Engineer: Which surface of the target, a LytTR family DNA-binding domain-containing protein, does this 84-residue minibinder cover?

Target: MKITNNDPEESSLCRSISVHCVNSTISLSPPDITCMEGEGNYTYIYTYSGKKYLVPKTIKNLHTHLNNDDDFIRVHKSYLINTNHIVDYTDVDRTIKMAGGKEVYISRRKSKEINRKLSNVL

Starting binder: NLYYDVELKQLGEEKTLPIDGEIYTNRLYEFVVKGKTHQVSFLRLPSGQIEVHHSYEDDLVSQDKVDNEDEAMDVLNEIIKELQ

In silico complex, binder last:
Amino acid sequence: MKITNNDPEESSLCRSISVHCVNSTISLSPPDITCMEGEGNYTYIYTYSGKKYLVPKTIKNLHTHLNNDDDFIRVHKSYLINTNHIVDYTDVDRTIKMAGGKEVYISRRKSKEINRKLSNVL
Amino acid sequence: NLYYDVELKQLGEEKTLPIDGEIYTNRLYEFVVKGKTHQVSFLRLPSGQIEVHHSYEDDLVSQDKVDNEDEAMDVLNEIIKELQ
């Protein structure tokens, strides 16, 4: 993954990131990313437009390349979400509905901590 | 003189990964060299080519694009050889 900053007033939240996808390299703006889902040694990156990208990097690696942006919260070993794109959250079912239609799950073990984090940003 | 004295383990079955209406298939291998766990995947593209992705500790270490499985195995063998 390569990070490219095209914003003249540099900010970690506004930087475009270049991701090596299968068959291509693309630039993604972090605000356009709704969530990420782990799949073996790959990660699906979901975007606001509904497009899905497959990159050969782990969620941990990708989050680090986003400078551990606080808008992105690891809610499950398999899910990283952008809190700016949460559409609905149901504590009882431990599910979060993201813009673009993807539903993700909060791990049972971490639910109390995640609920606290989400209450601070929602 | 054997550089392949490494147990290569396929993790699970091959998986179909649909992306934008096209079908990719992934075969994931795991192996240990000098106490370090590495993963290599053969991702078959819709074109029939294979991308070989070597991962270690959450990072992509290398990638290669080859035309068939025999060439993908050659890449994997070179990865193992260089790690020893």

Analyst: Five binder strands lie across the target's strands and loops. Target Tyr42 is central, touching binder Asn26, Ser41, Leu43 and His53. Around it are the target's nonpolar Val22, Leu54 and Pro56 and polar His20, Glu39 and Asn41. All structures and binding effects here are a prediction model's presumably reasonable guesses, not measurements.

Engineer: What does Leu43Ala/Ser55Ala do, on strands 3 and 4?

Analyst: It is predicted to be strongly deleterious. Binder Leu43 rests against target Tyr42, while Ser55 only grazes target Asn41. The variant cannot be placed reliably on the target. Lost leucine packing is a plausible cause, though the edits are not separated.

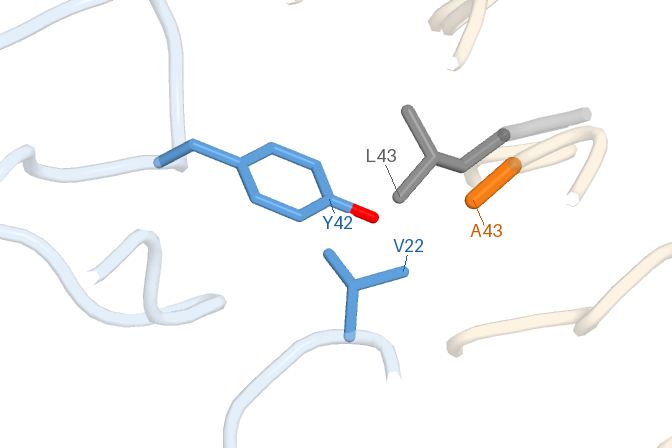
Leu43Ala near target Val22 and Tyr42, with the old side chain gray, the new one orange and target residues blue. Here and below, any dashes link polar atoms that lie close in one sampled model; the discussion ignores those that don't recur across predictions.

Engineer: And Leu60Val, on strand 5?

Analyst: That is computed to be unfavorable. Both side chains touch target Pro56, but the shorter, beta-branched valine may fit its ring less well.

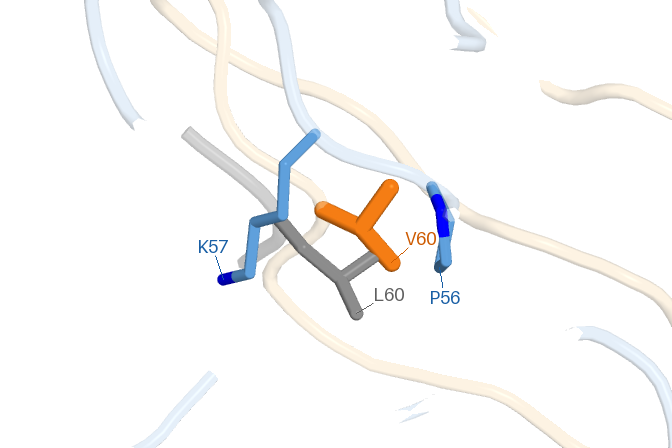
Leu60Val beside target Pro56 and Lys57.

Engineer: What about Ser41Asn/Gln63Glu, on strands 3 and 5?

Analyst: The pair is predicted to be beneficial, and this variant becomes the parent sequence. Binder Asn41 keeps serine's hydrogen bond to target Asn41 and still lies against target Tyr42, though no longer bonding to it. Binder Glu63 adds a hydrogen bond to target His20, a natural partner for a carboxylate. Binder Glu51 and Ser55 also gain hydrogen bonds. Either edit could be responsible.

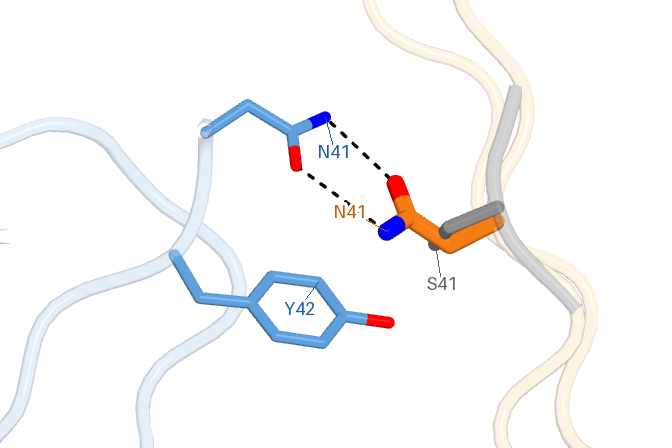
Ser41Asn with target Asn41 and Tyr42.

Engineer: How does Ser55His fare, on strand 4?

Analyst: It is computed to be favorable and is carried forward. Serine hydrogen-bonds to target Asn41; the larger histidine leans on that residue and bonds to the backbone of target Pro56, a longer reach that may explain the gain. Binder Gln39 picks up a bond to target Asn41, although binder Asp58 loses contacts with target Thr58 and Lys60.

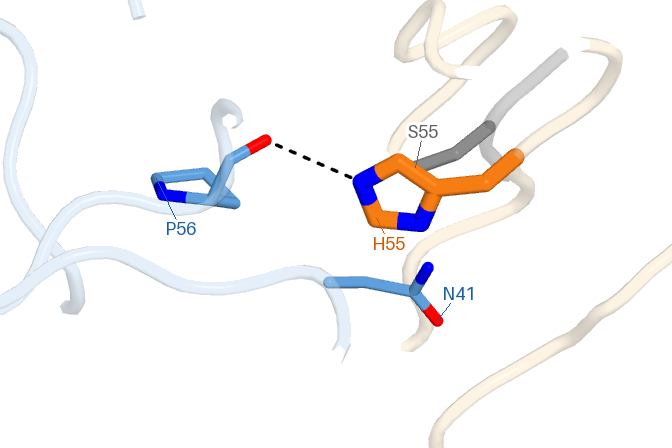
Ser55His with target Asn41 and Pro56.

Engineer: And Asn41Arg/Glu51Thr, on strands 3 and 4?

Analyst: Together they are predicted to be highly deleterious. Arginine still meets target Tyr42 and bonds to target Asn41. Threonine, however, gives up glutamate's packing against target Val22 and its bond to the backbone of target Asn23, a residue binder Lys65 also releases. Those losses or arginine's bulk and charge could be the cost.

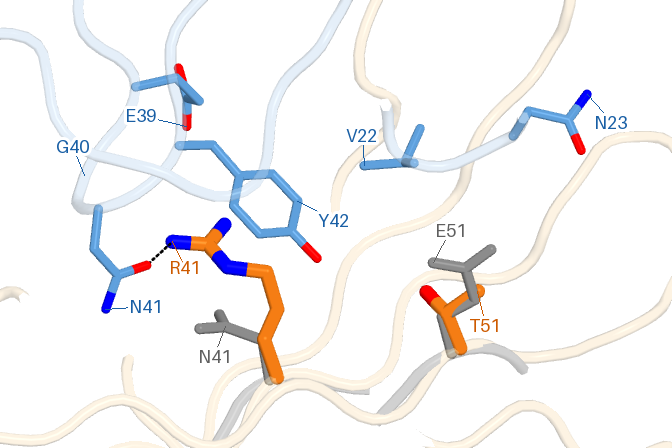
Asn41Arg/Glu51Thr among target Val22, Asn23, Glu39, Asn41 and Tyr42.

Engineer: What happens with Lys15Arg/Asn41Phe, on strands 1 and 3?

Analyst: This variant is computed to be very unfavorable. Position 15 loses its salt bridge to target Glu39. Phenylalanine sits against target Asn41 and Tyr42, while binder Leu43 comes off that tyrosine, perhaps crowded out by the new ring.

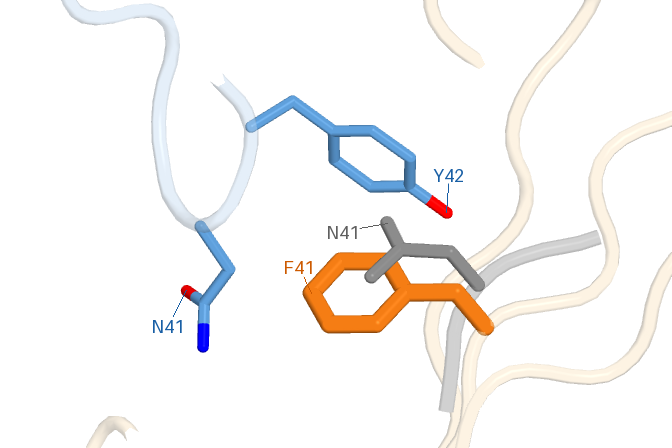
Asn41Phe beside target Asn41 and Tyr42.

Engineer: What about Asp20Glu, in a loop?

Analyst: It is predicted to be neutral, so aspartate stays. Either acid only brushes target Lys51 and Lys52, and the extra length seems to add nothing.

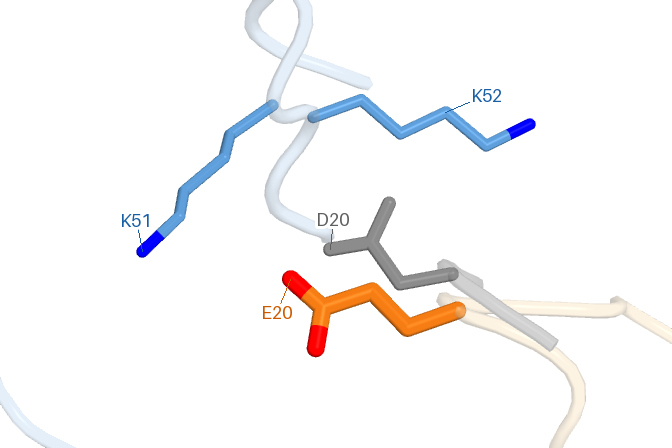
Asp20Glu near target Lys51 and Lys52.

Engineer: And Gln39Ser/Asn41Ala, both on strand 3?

Analyst: The combination is computed to be unfavorable. Serine retains the hydrogen bond to target Asn41, and alanine still touches target Tyr42, so the local contacts explain little. Farther off, binder Leu45 and Glu51 lose packing against target Asn23 and Val22, respectively.

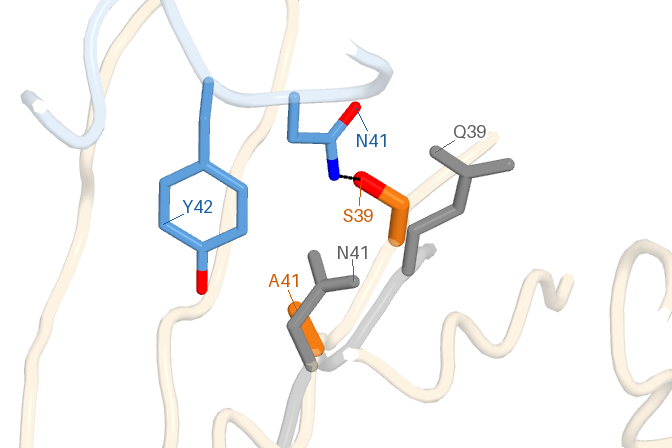
Gln39Ser/Asn41Ala with target Asn41 and Tyr42.

Engineer: How about Tyr24Phe/Leu60Ile, on strands 2 and 5?

Analyst: It is predicted to be deleterious. The ring stays on target Val22 without its hydroxyl, and isoleucine touches target Lys57 as well as Pro56. But binder Pro18 loses a backbone bond to target Lys52, and binder Glu51 slips off Val22, suggesting that even conservative edits can shift the fit.

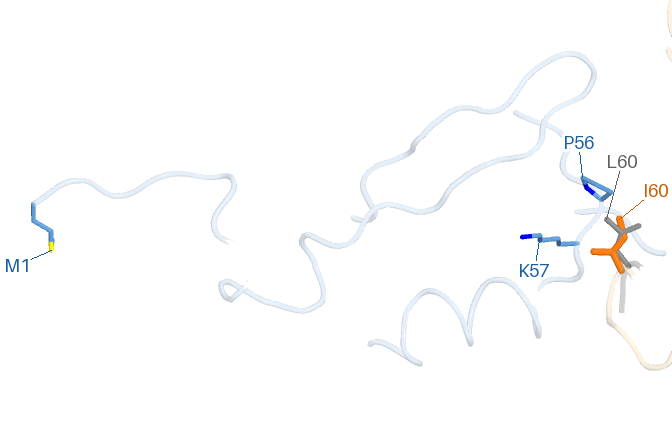
Leu60Ile near target Pro56 and Lys57.

Engineer: What does Ile19Pro do, on strand 1?

Analyst: It is computed to be neutral and is not kept. Proline often disrupts strands, yet here it preserves isoleucine's contact with target Leu54. Binder Leu17 and Tyr24 gain packing without evident benefit.

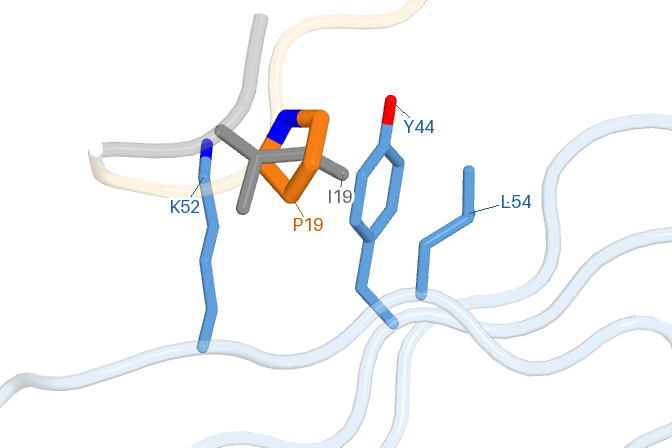
Ile19Pro with target Tyr44, Lys52 and Leu54.

Engineer: And Lys15Arg/Leu60Val?

Analyst: That pairing is computed to be unfavorable. Arginine maintains the salt bridge to target Glu39 this time. Valine shifts from target Pro56 to Lys57, and binder His55 trades its bond to Pro56 for packing. Since Leu60Val alone is unfavorable in the starting binder, it may be enough to explain this.

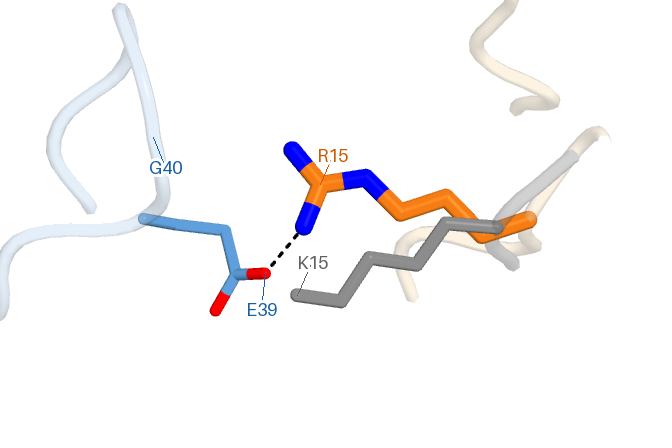
Lys15Arg beside target Glu39 and Gly40.

Engineer: What comes of Ile19Tyr/Leu60Glu?

Analyst: It is predicted to be deleterious. Tyrosine keeps target Leu54 and adds Tyr53, while glutamate keeps target Pro56 and forms a salt bridge with Lys57. Binder Pro18 loses its backbone bond to target Lys52. The new contacts may not repay that loss or the cost of stripping water from a charge.

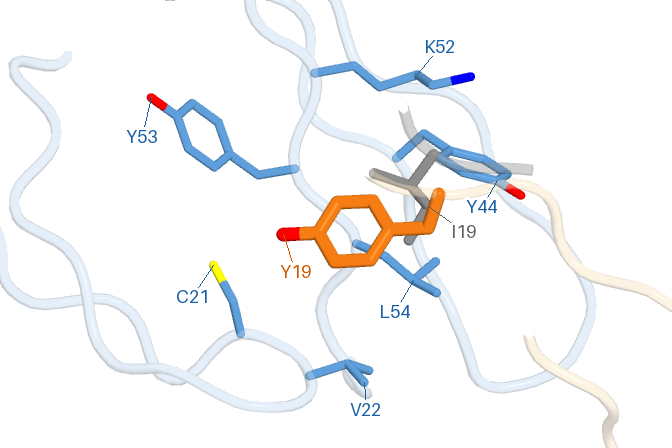
Ile19Tyr among target Tyr44, Lys52, Tyr53 and Leu54.

Engineer: And Asn26Ile/Leu60Tyr, on strands 2 and 5?

Analyst: This one is computed to be strongly unfavorable. Isoleucine makes fuller contact with target Tyr42 than asparagine does, and the new tyrosine remains on target Pro56. However, binder His55 loses its bond to Pro56, and binder Leu45 and Glu51 lose packing at target Asn23 and Val22. Added bulk may displace the sheet.

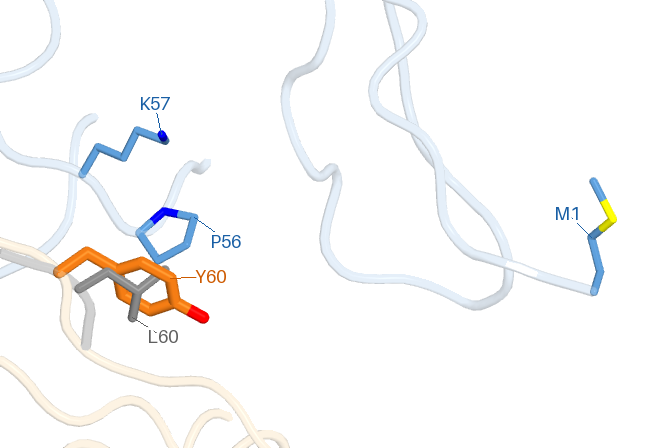
Leu60Tyr near target Pro56 and Lys57.

Engineer: How does Ile19Leu/Glu51Ala fare?

Analyst: It is predicted to be beneficial, and both edits enter the parent sequence. Position 19 moves from target Leu54 to Tyr44 and Lys52, whose ring and long carbon chain suit leucine. Alanine gives up glutamate's contacts with target Val22 and Asn23. Binder Leu45 and Lys65 also release Asn23, but binder Tyr24 now bonds to it, and binder Leu17 and Asn26 settle against target Tyr42. This repacking may be the gain, though neither edit is isolated.

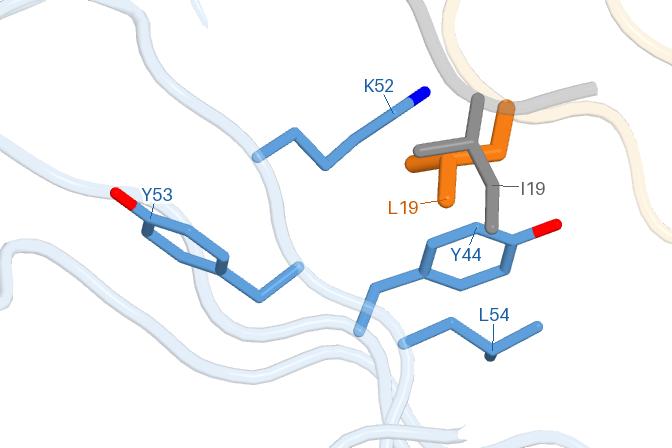
Ile19Leu with target Tyr44, Lys52, Tyr53 and Leu54.

Engineer: What about Leu19Pro/Lys65Tyr, on strands 1 and 5?

Analyst: The pair is computed to be highly unfavorable. Proline holds target Tyr44 but loses Lys52. Tyrosine replaces lysine's bond to the target Val22 backbone with packing and a backbone bond at target Asn23. Binder Tyr24 loses its own bond there, possibly through competition, and binder Asn26 leaves target Tyr42.

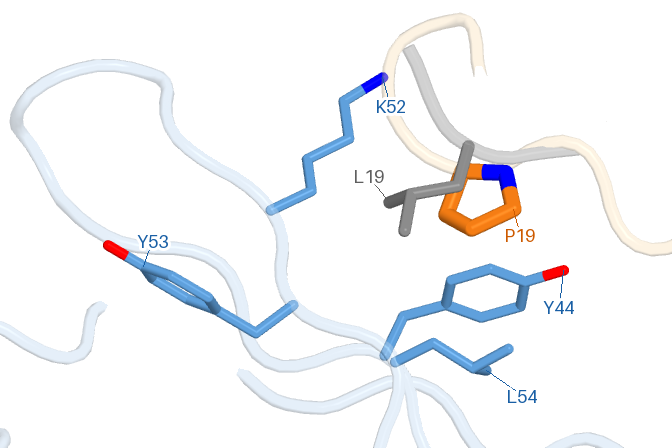
Leu19Pro near target Tyr44, Lys52, Tyr53 and Leu54.

Engineer: And Leu19Glu/Glu63Leu?

Analyst: That swap is predicted to be severely deleterious. Binder Glu19 leaves target Tyr44 and Lys52 for Tyr53 and Leu54, bonding to the latter's backbone. Binder Leu63 cannot hydrogen-bond to target His20 and finds no steady partner. A charge in a largely nonpolar patch and a lost polar contact may both matter.

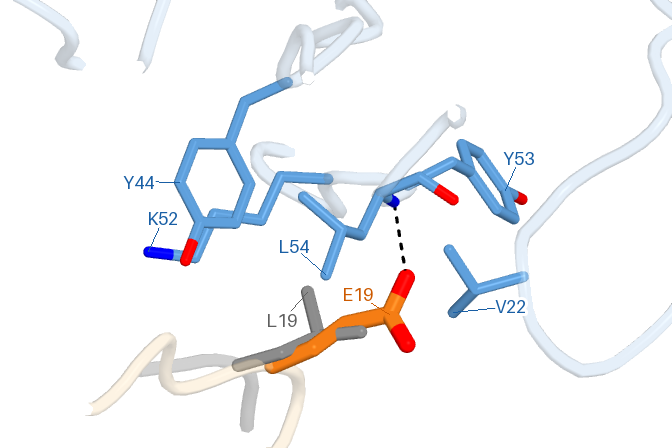
Leu19Glu among target Tyr44, Lys52, Tyr53 and Leu54.

Engineer: What does Leu43Trp do, on strand 3?

Analyst: It is computed to be very unfavorable. Tryptophan keeps leucine's contacts with target Val22 and Tyr42, bonds to Tyr42 and reaches target Leu54. Meanwhile, binder Leu17 loses target Glu39, Tyr42 and Leu54. The large indole apparently makes its contacts at its neighbor's expense.

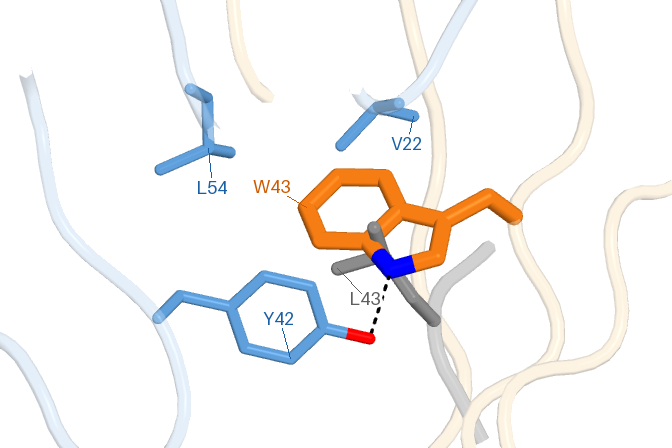
Leu43Trp with target Val22, Tyr42 and Leu54.

Engineer: Which design is best overall?

Analyst: The one carrying Ile19Leu/Ser41Asn/Glu51Ala/Ser55His/Gln63Glu, which is computed to be far more favorable than the start and has a confidently predicted interface.

Its sequence: NLYYDVELKQLGEEKTLPLDGEIYTNRLYEFVVKGKTHQVNFLRLPSGQIAVHHHYEDDLVSEDKVDNEDEAMDVLNEIIKELQ

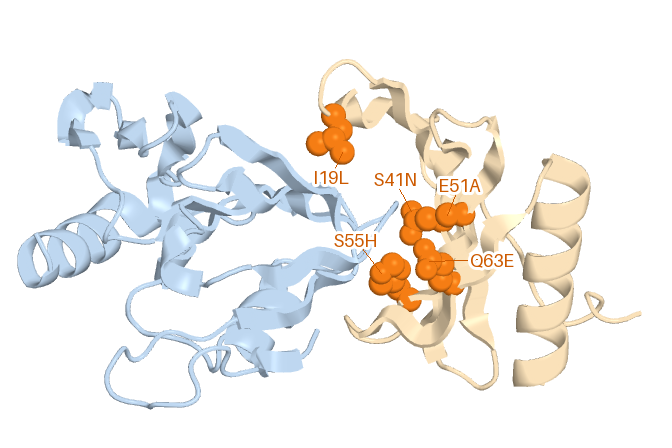
The final complex, with the target pale blue, the binder pale orange and side chains that differ from the start as orange spheres.

Engineer: So what does this target want from a binder?

Analyst: The predictions favor moderately sized side chains around target Tyr42, supplied by binder Leu17, Asn26, Asn41, Leu43 and His53. They also favor binder Leu60 against target Pro56, since every variant replacing it fares worse, and Leu19 against target Tyr44 and Lys52, at least alongside Ala51.

Around that core, they favor matched polar partners: binder His55 for the backbone of target Pro56, Glu63 for target His20, Lys15 for target Glu39, Tyr24 for target Asn23 and Gln39 for target Asn41. Only His55 shows its benefit as a lone edit.

They disfavor tryptophan at binder position 43 and valine at 60. Paired edits also cast doubt on alanine at 43, bulky residues at 41 and glutamate at 19. Extra contacts often bring no predicted gain when neighboring residues lose theirs.